Student: The target is the molybdopterin synthase sulfur carrier subunit: MVKVEFLGPIGKADMELEVSSLKELKEVLKKDQELSSWLEDCAVAVNDTIVNSLEVALRSGDRVSLLPPVCGG
The starting antibody Fv, numbered sequentially along each chain (H: and L:, with target residues unprefixed), is: VH: QVQLVQSGAEVKKPGASVKVSCKGSGYQFIHRAIHWVRQAPGQRLEWIGEISAFWDIERYNQKFKGRVTLTVDISASTAYMELSSLRSEDTAVYYCARLFRGGFGDPIWGQGTLVTVSS VL: DVVMTQSPLSLPVTPGEPASISCRSSQSLVDSKGLTLLNWYLQKPGQSPQLLIYGASNRASGVPDRFSGSGSGTDFTLKISRVEAEDVGVYYCMQSLETPLTFGQGTKVEIK

Co-folded model of the target and the binder:
């Protein structure tokens, strides 16, 4: 199980999913209507490290965080 | 500082194509969508489409169906908009922008690129 | 496509006086989480658009507090409590709920 966290103003509860890659996770998240106006605005981190590719394998116990932008001050 | 810098003005004949570049700096380019918006003289702003390399998302305004191609070169932090089969009504200022649909975050707009289509 | 309709389209003002701009959408701009995806932009002469208001009522970074937004659902208002000379330009409402993203016709604010 991979834990998916939605940070900041997204307000969505954590999910646990059986996925083996960020590509697979992306396809699951793209179908979620609660995320439709947020998804493309988010950066992604795996185990607190921001990633720059969807070619990332995921293992049981991994954490994936969706990081929305925040307005600067 | 965060900015988007676009390529220079273009003059084209009807039937030609134009490719406008938009280079980002000061932020993680791969993680943010780039939107394209145009404004013909005296007209409202008109959304052309968007591209996100990370999310593998491309969306196009159907008004431009088949004539617009959006691409990103991640290593160069540069987005491109190519518009084909140009007509005189395509004369406009073309903007790229890092917009956030959810409303949070600071949008950044490029300086605009004038494309003139004339015989 | 979501149609955005602004009024007035032209708004001559005297400096120091208030101004008010209306925007209506052809459908609700409230998303499934209750957020209102309505933005206000100002395009000053010769410049790129700049964000004034997001979420119908939240001022963007660096925007003076004389600008305020209100409304929900399909009816929205931008108010300028005291217009200054630097406020001239074309004001646009924009919805970001659905693609294509759509703008109103614009309201040209100018000093009379």
């Amino acid at each position: 199980m991979v834990k998916v966290e939605f940070l900041g103003p997204i307000g969505k509860a954590d999910m646990e999913l059986e996925v083996s890659s960020l590509k697979e996770l992306k396809e699951v998240l793209k179908k979620d209507q609660e995320l439709s106006s947020w998804l493309e605005d988010c950066a992604v981190a795996v185990n607190d490290t921001i990633v720059n590719s969807l070619e990332v394998a995921l293992r049981s116990g991994d954490r994936v965080s969706l990081l929305p932008p925040v307005c600067g001050g | 500082q965060v900015q988007l810098v676009q390529s220079g003005a273009e003059v084209k004949k009807p039937g030609a194509s134009v490719k406008v570049s938009c280079k980002g700096s000061g932020y993680q380019f791969i993680h943010r969508a780039i939107h394209w918006v145009r404004q013909a003289p005296g007209q409202r702003l008109e959304w052309i489409g968007e591209i996100s390399a990370f999310w593998d998302i491309e969306r196009y305004n159907q008004k431009f169906k088949g004539r617009v191609t959006l691409t990103v070169d991640i290593s160069a932090s540069t987005a491109y908009m190519e518009l084909s089969s140009l007509r005189s009504e395509d004369t406009a200022v073309y903007y790229c922008a890092r917009l956030f649909r959810g409303g949070f975050g600071d949008p950044i707009w490029g300086q605009g690129t004038l494309v003139t289509v004339s015989s | 496509d979501v149609v955005m309709t602004q009024s007035p389209l032209s708004l001559p003002v005297t400096p120091g006086e208030p101004a008010s701009i209306s925007c209506r959408s052809s459908q609700s701009l409230v998303d499934s989480k209750g957020l209102t995806l309505l933005n206000w932009y100002l395009q000053k002469p010769g410049q790129s658009p700049q964000l004034l208001i997001y979420g119908a009522s939240n001022r963007a970074s660096g925007v003076p507090d004389r600008f305020s937004g209100s409304g929900s659902g399909t009816d929205f208002t931008l108010k300028i409590s005291r217009v200054e000379a630097e406020d001239v330009g074309v004001y646009y409402c924009m919805q970001s709920l659905e693609t294509p993203l759509t703008f109103g016709q614009g309201t040209k604010v100018e000093i009379k």

Tutor: All structures and binding effects here are computed predictions, not measurements.

Student: What does H:R101→N/H:G105→M do?

Tutor: Computed binding goes down. H:R101 forms a salt bridge with target E40 in the parent, and losing it may hurt, but the variant has no reliable pose to confirm that.

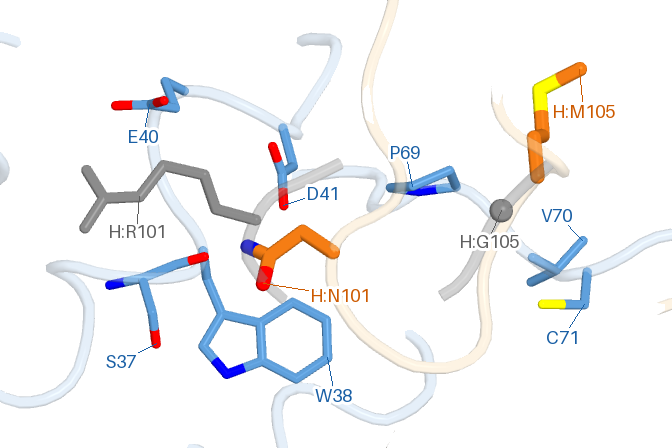
H:R101→N/H:G105→M overlaid on the parent's pose near target E40 and P69, with old side chains gray, new ones orange and target residues blue. Only one of the repeated predictions is pictured each time, with dashes for its possible hydrogen bonds; the discussion ignores those that don't recur across predictions.

Student: And H:F54→W/H:R101→L?

Tutor: Computed binding goes down sharply. Leucine cannot keep the E40 bridge, and tryptophan may crowd V44, V51 and L54, where H:F54 rests. The pose is again uncertain.

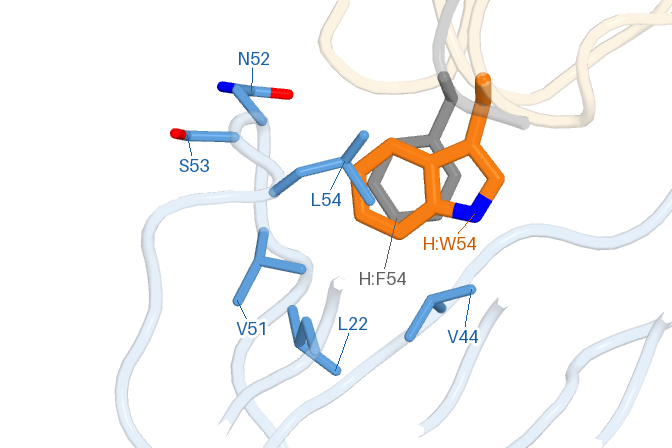
H:F54→W near target V44, V51 and L54.

Student: What about H:H31→E/H:R32→N?

Tutor: Computed binding holds about level. Glutamate keeps histidine's contact with I50 but not those with A43 and V51, and asparagine loses the hydrogen bond to D41's backbone. Extra packing by H:I30 and H:F54 may compensate. The parent stays.

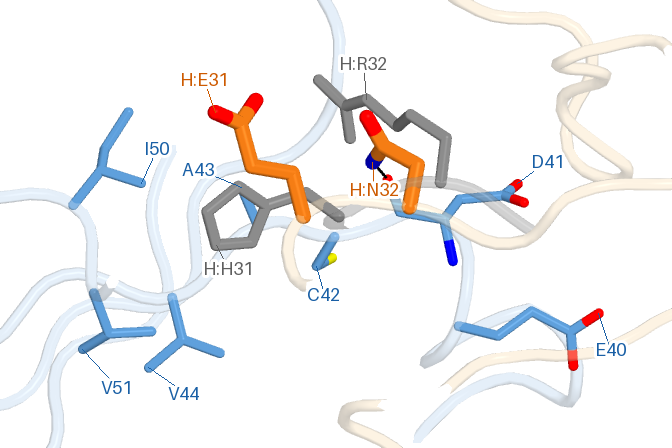
H:H31→E/H:R32→N near target D41, A43 and I50.

Student: How does H:H31→F/H:F54→W fare?

Tutor: It takes computed binding down. H:F31 lies against A43, V44 and V51 without histidine's hydrogen bond, while H:W54 reaches L22 and K26 but leaves V51. These exchanges don't reveal which mutation costs more.

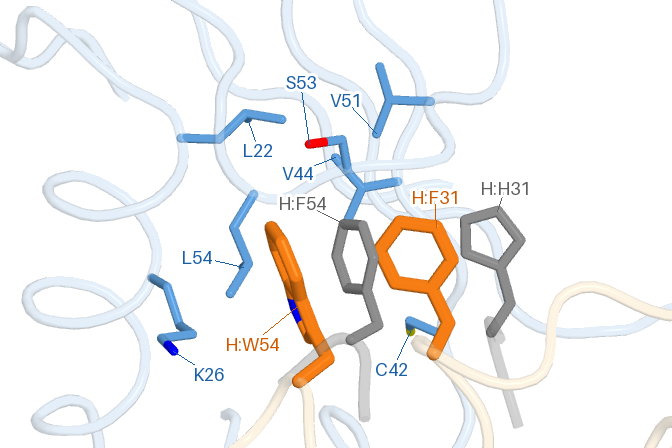
H:H31→F/H:F54→W near target K26, V44 and V51.

Student: And H:I30→L/H:H31→F/H:F100→N?

Tutor: Computed binding goes up, and this becomes the parent. H:L30 still meets N52, while H:F31 spreads across C42, A43, V44, I50 and V51, a largely nonpolar patch suited to a phenyl ring. H:N100 gives up packing against D41 and P69, and H:R32 takes over both, forming a salt bridge with D41. The smaller residue may make room for it, though no mutation earns the credit alone.

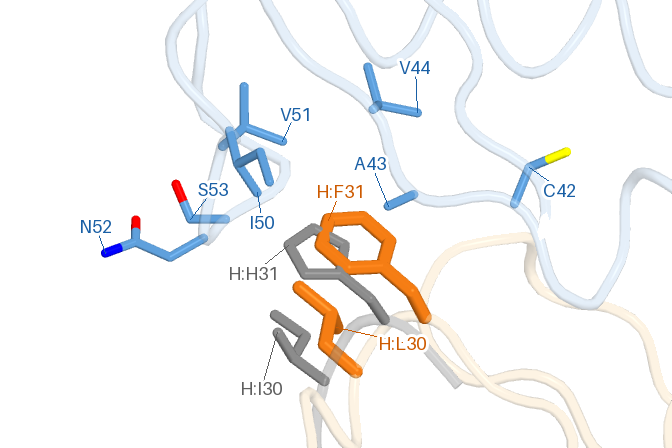
H:I30→L/H:H31→F near target A43, I50 and N52.

Student: From there, what does H:Q28→F/H:L30→S/H:F104→W do?

Tutor: It sends computed binding far down. H:W104 adds P9 and P69 contacts, but H:S30 and H:F28 only graze N52. H:F31 also loses C42 and I50, and H:R32 its salt bridge, which probably outweighs the gain.

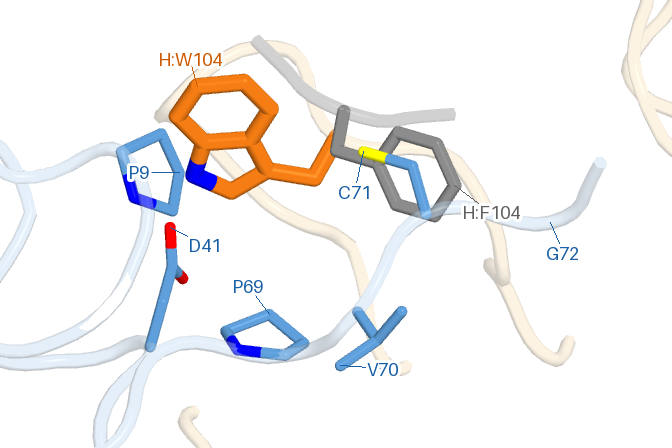
H:F104→W near target P9, P69 and C71.

Student: What happens with H:R101→Y/H:F104→Y?

Tutor: Computed binding goes down. H:Y101 trades the E40 salt bridge for packing against S37 and W38, and H:Y104 moves from C71 to P9, W38 and V70. The added aromatic contact apparently cannot replace the charge pair.

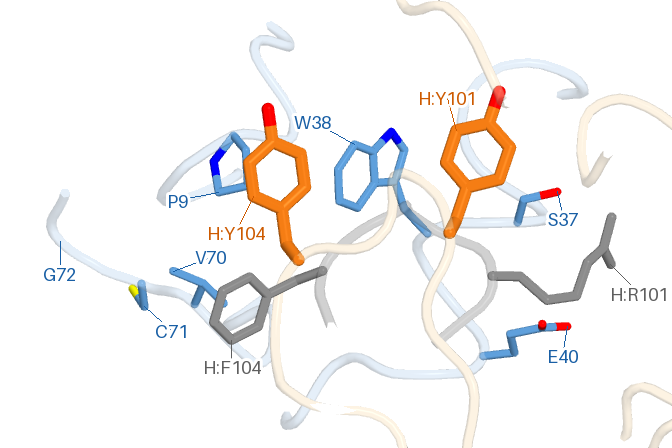
H:R101→Y/H:F104→Y near target P9, W38 and E40.

Student: And H:R32→V/H:I57→K/L:L35→N?

Tutor: Computed binding drops steeply. Valine is short and neutral, so arginine's D41 bridge and P69 packing disappear, the likeliest cause. H:K57 still touches E40, and L:L35 has only a faint W38 contact to lose.

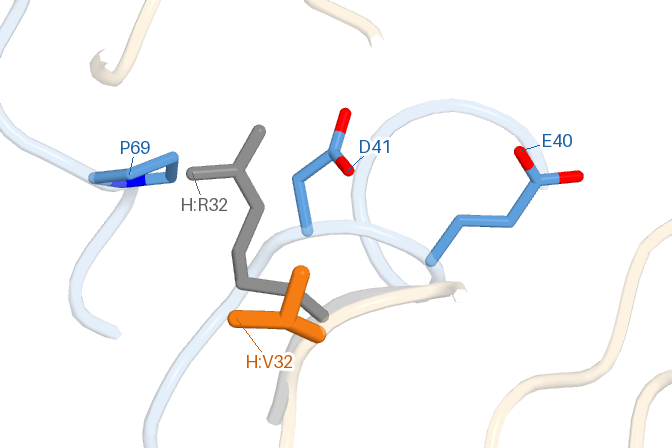
H:R32→V near target E40, D41 and P69.

Student: What about H:R32→Y/H:S52→W/H:F54→W?

Tutor: Computed binding goes a long way down, with no dependable pose. The charge pairing with D41 is removed, and tryptophan may not fit where little H:S52 hydrogen-bonds to E40's backbone.

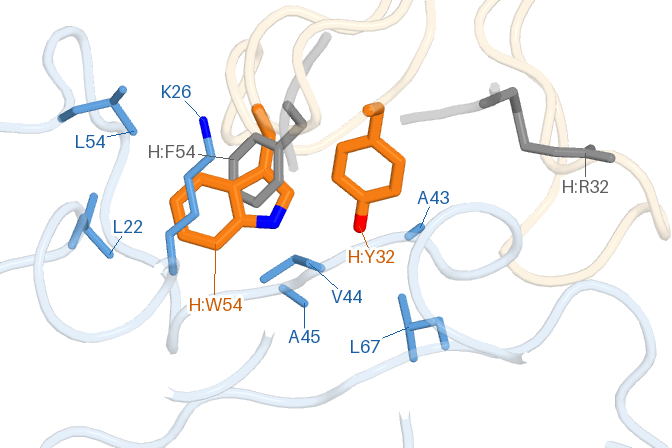
H:R32→Y/H:F54→W near target K26, A43 and V44.

Student: How does H:F54→Y/L:L97→I compare?

Tutor: It brings computed binding down. Tyrosine gains hydrogen bonds to the L22 and K26 backbones but leaves V51, while H:F31 loses C42, A43 and I50. Accommodating the hydroxyl may disturb that packing. Neither L:L97 nor its replacement makes lasting target contact.

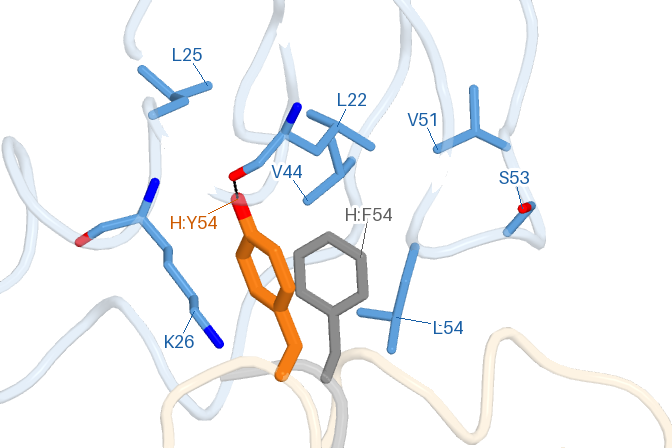
H:F54→Y near target L22, K26 and V51.

Student: And H:S52→K/L:L35→I?

Tutor: Computed binding goes down. Lysine adds salt bridges with E40 and D41, but the pose shifts, costing H:F31 and H:R32 some packing, and L:I35 has no stable contact. New charge pairs seemingly don't repay the displacement.

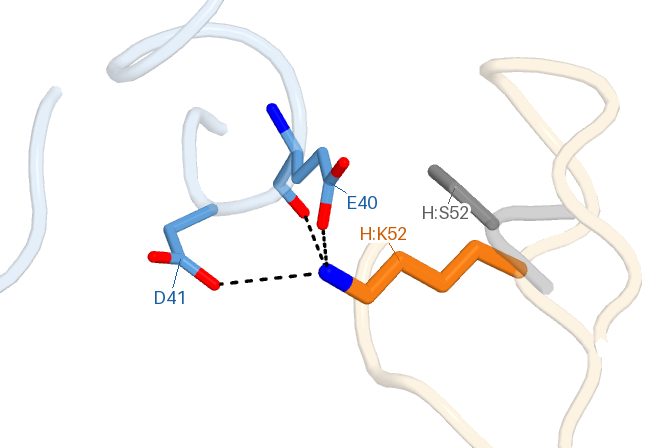
H:S52→K near target E40 and D41.

Student: What does H:A33→H/H:E50→H/H:G102→S give?

Tutor: A large fall in computed binding, with no trustworthy pose. Removing the negative H:E50 from beside E40 looks helpful, but H:A33 sits against E40, its backbone bonded to E40 and D41. Histidine may be too bulky there. Serine could also disturb H:G102's backbone bond with S37.

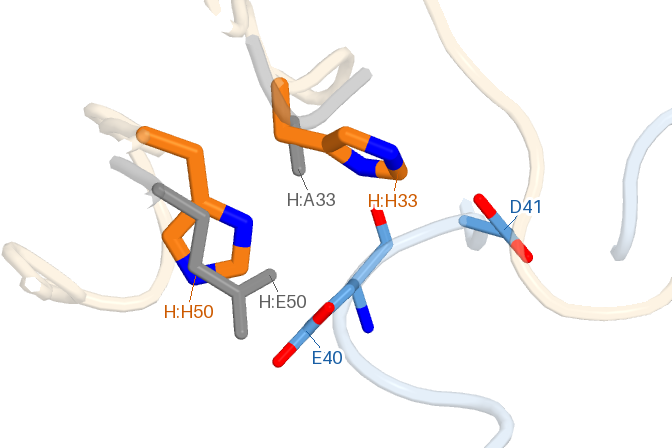
H:A33→H/H:E50→H near target E40 and D41.

Student: What about H:Q28→I/H:F104→L?

Tutor: It moves computed binding up, so both mutations carry forward. H:L104 rests against W38 where phenylalanine meets C71, and may fit that nonpolar surface better. H:I28 has no lasting contact, though H:I74 now reaches L54. Several polar contacts vanish, including H:D56's bridge to K26, so the contacts explain the gain only partly.

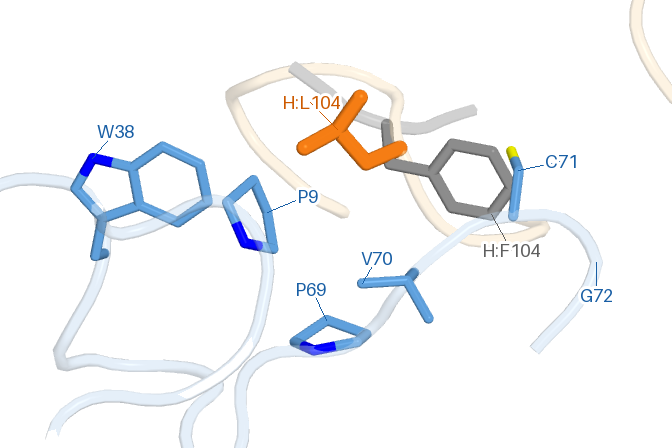
H:F104→L near target P9, W38 and C71.

Student: And H:L99→F/H:G102→H?

Tutor: Computed binding goes up, making this the parent. Where glycine has no stable contact, H:H102 hydrogen-bonds to S37 and lies against S37 and W38, plausible work for a polar ring. H:F99, like leucine, merely brushes D41, though it could shape the loop. The H:D56 bridge returns, while H:F54 loses L22 and K26.

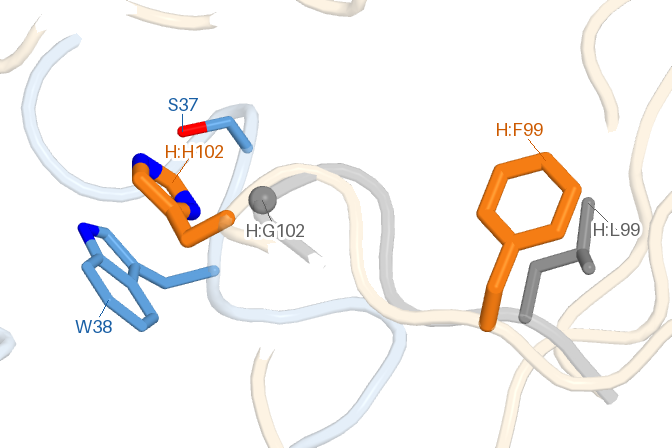
H:L99→F/H:G102→H near target S37 and W38.

Student: How does H:R59→M/H:F99→H/H:L104→R fare?

Tutor: Here computed binding goes down. Methionine loses H:R59's bridge to E40 and its bond to S36's backbone. H:R104 keeps contact with P9, W38 and P69 but puts charge on a nonpolar surface. Either could hurt, while H:H99 remains peripheral.

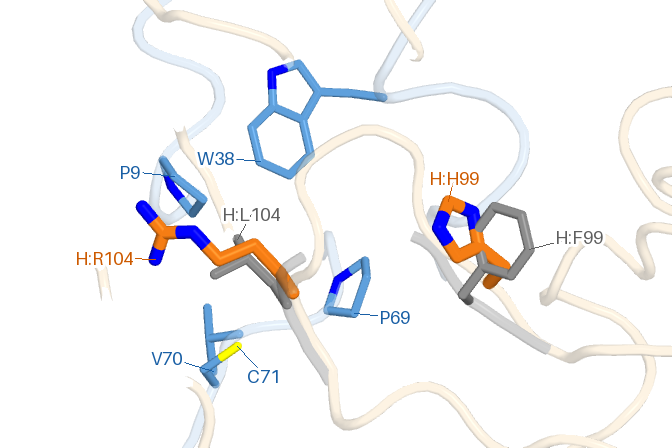
H:F99→H/H:L104→R near target P9, W38 and P69.

Student: And H:R32→S/H:H102→N/L:K33→D?

Tutor: Computed binding goes down heavily. Serine loses the D41 bridge, asparagine only skims S37 and W38, and aspartate reverses the charge that pairs with E34. All three losses may contribute.

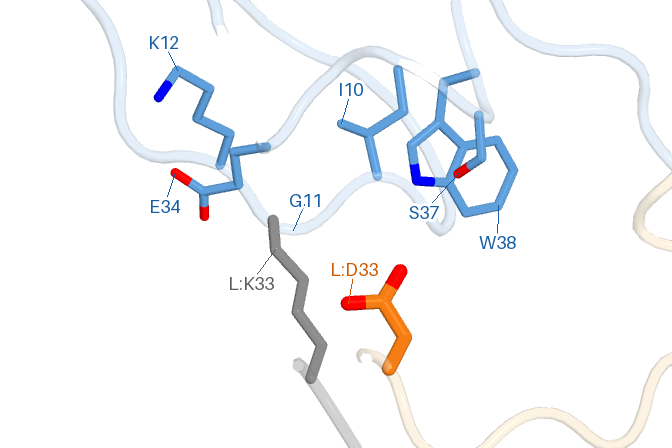
L:K33→D near target E34, S37 and W38.

Student: Which design comes out best?

Tutor: The one carrying H:Q28→I/H:I30→L/H:H31→F/H:L99→F/H:F100→N/H:G102→H/H:F104→L, with computed binding far above the start. Its sequence is: VH: QVQLVQSGAEVKKPGASVKVSCKGSGYIFLFRAIHWVRQAPGQRLEWIGEISAFWDIERYNQKFKGRVTLTVDISASTAYMELSSLRSEDTAVYYCARFNRHGLGDPIWGQGTLVTVSS VL: DVVMTQSPLSLPVTPGEPASISCRSSQSLVDSKGLTLLNWYLQKPGQSPQLLIYGASNRASGVPDRFSGSGSGTDFTLKISRVEAEDVGVYYCMQSLETPLTFGQGTKVEIK

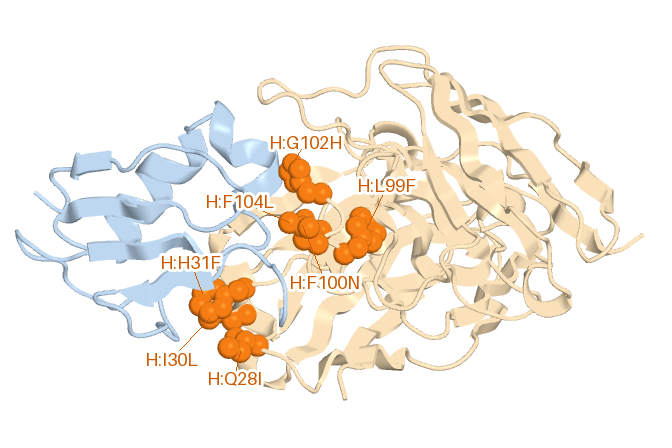
The final complex, with the target pale blue, the binder pale orange and mutated side chains as orange spheres.

Student: So what does this target want from a binder?

Tutor: The predictions favor positive charge around its acidic residues: H:R32 at D41, H:R59 and H:R101 at E40, and L:K33 at E34. They favor nonpolar packing alongside, with H:F31 on A43, I50 and V51, H:F54 on V44 and L54, and H:L104 on P9, W38 and P69. A polar ring, H:H102, suits S37 and W38. H:W55 packs extensively around L39, V44 and L66, and H:D56 pairs with K26, though no variant tests either.

They disfavor removing established salt bridges, enlarging H:A33 or H:S52 beside E40, and replacing H:F54 with a larger ring. Since every variant combines mutations, each single-position preference remains an inference.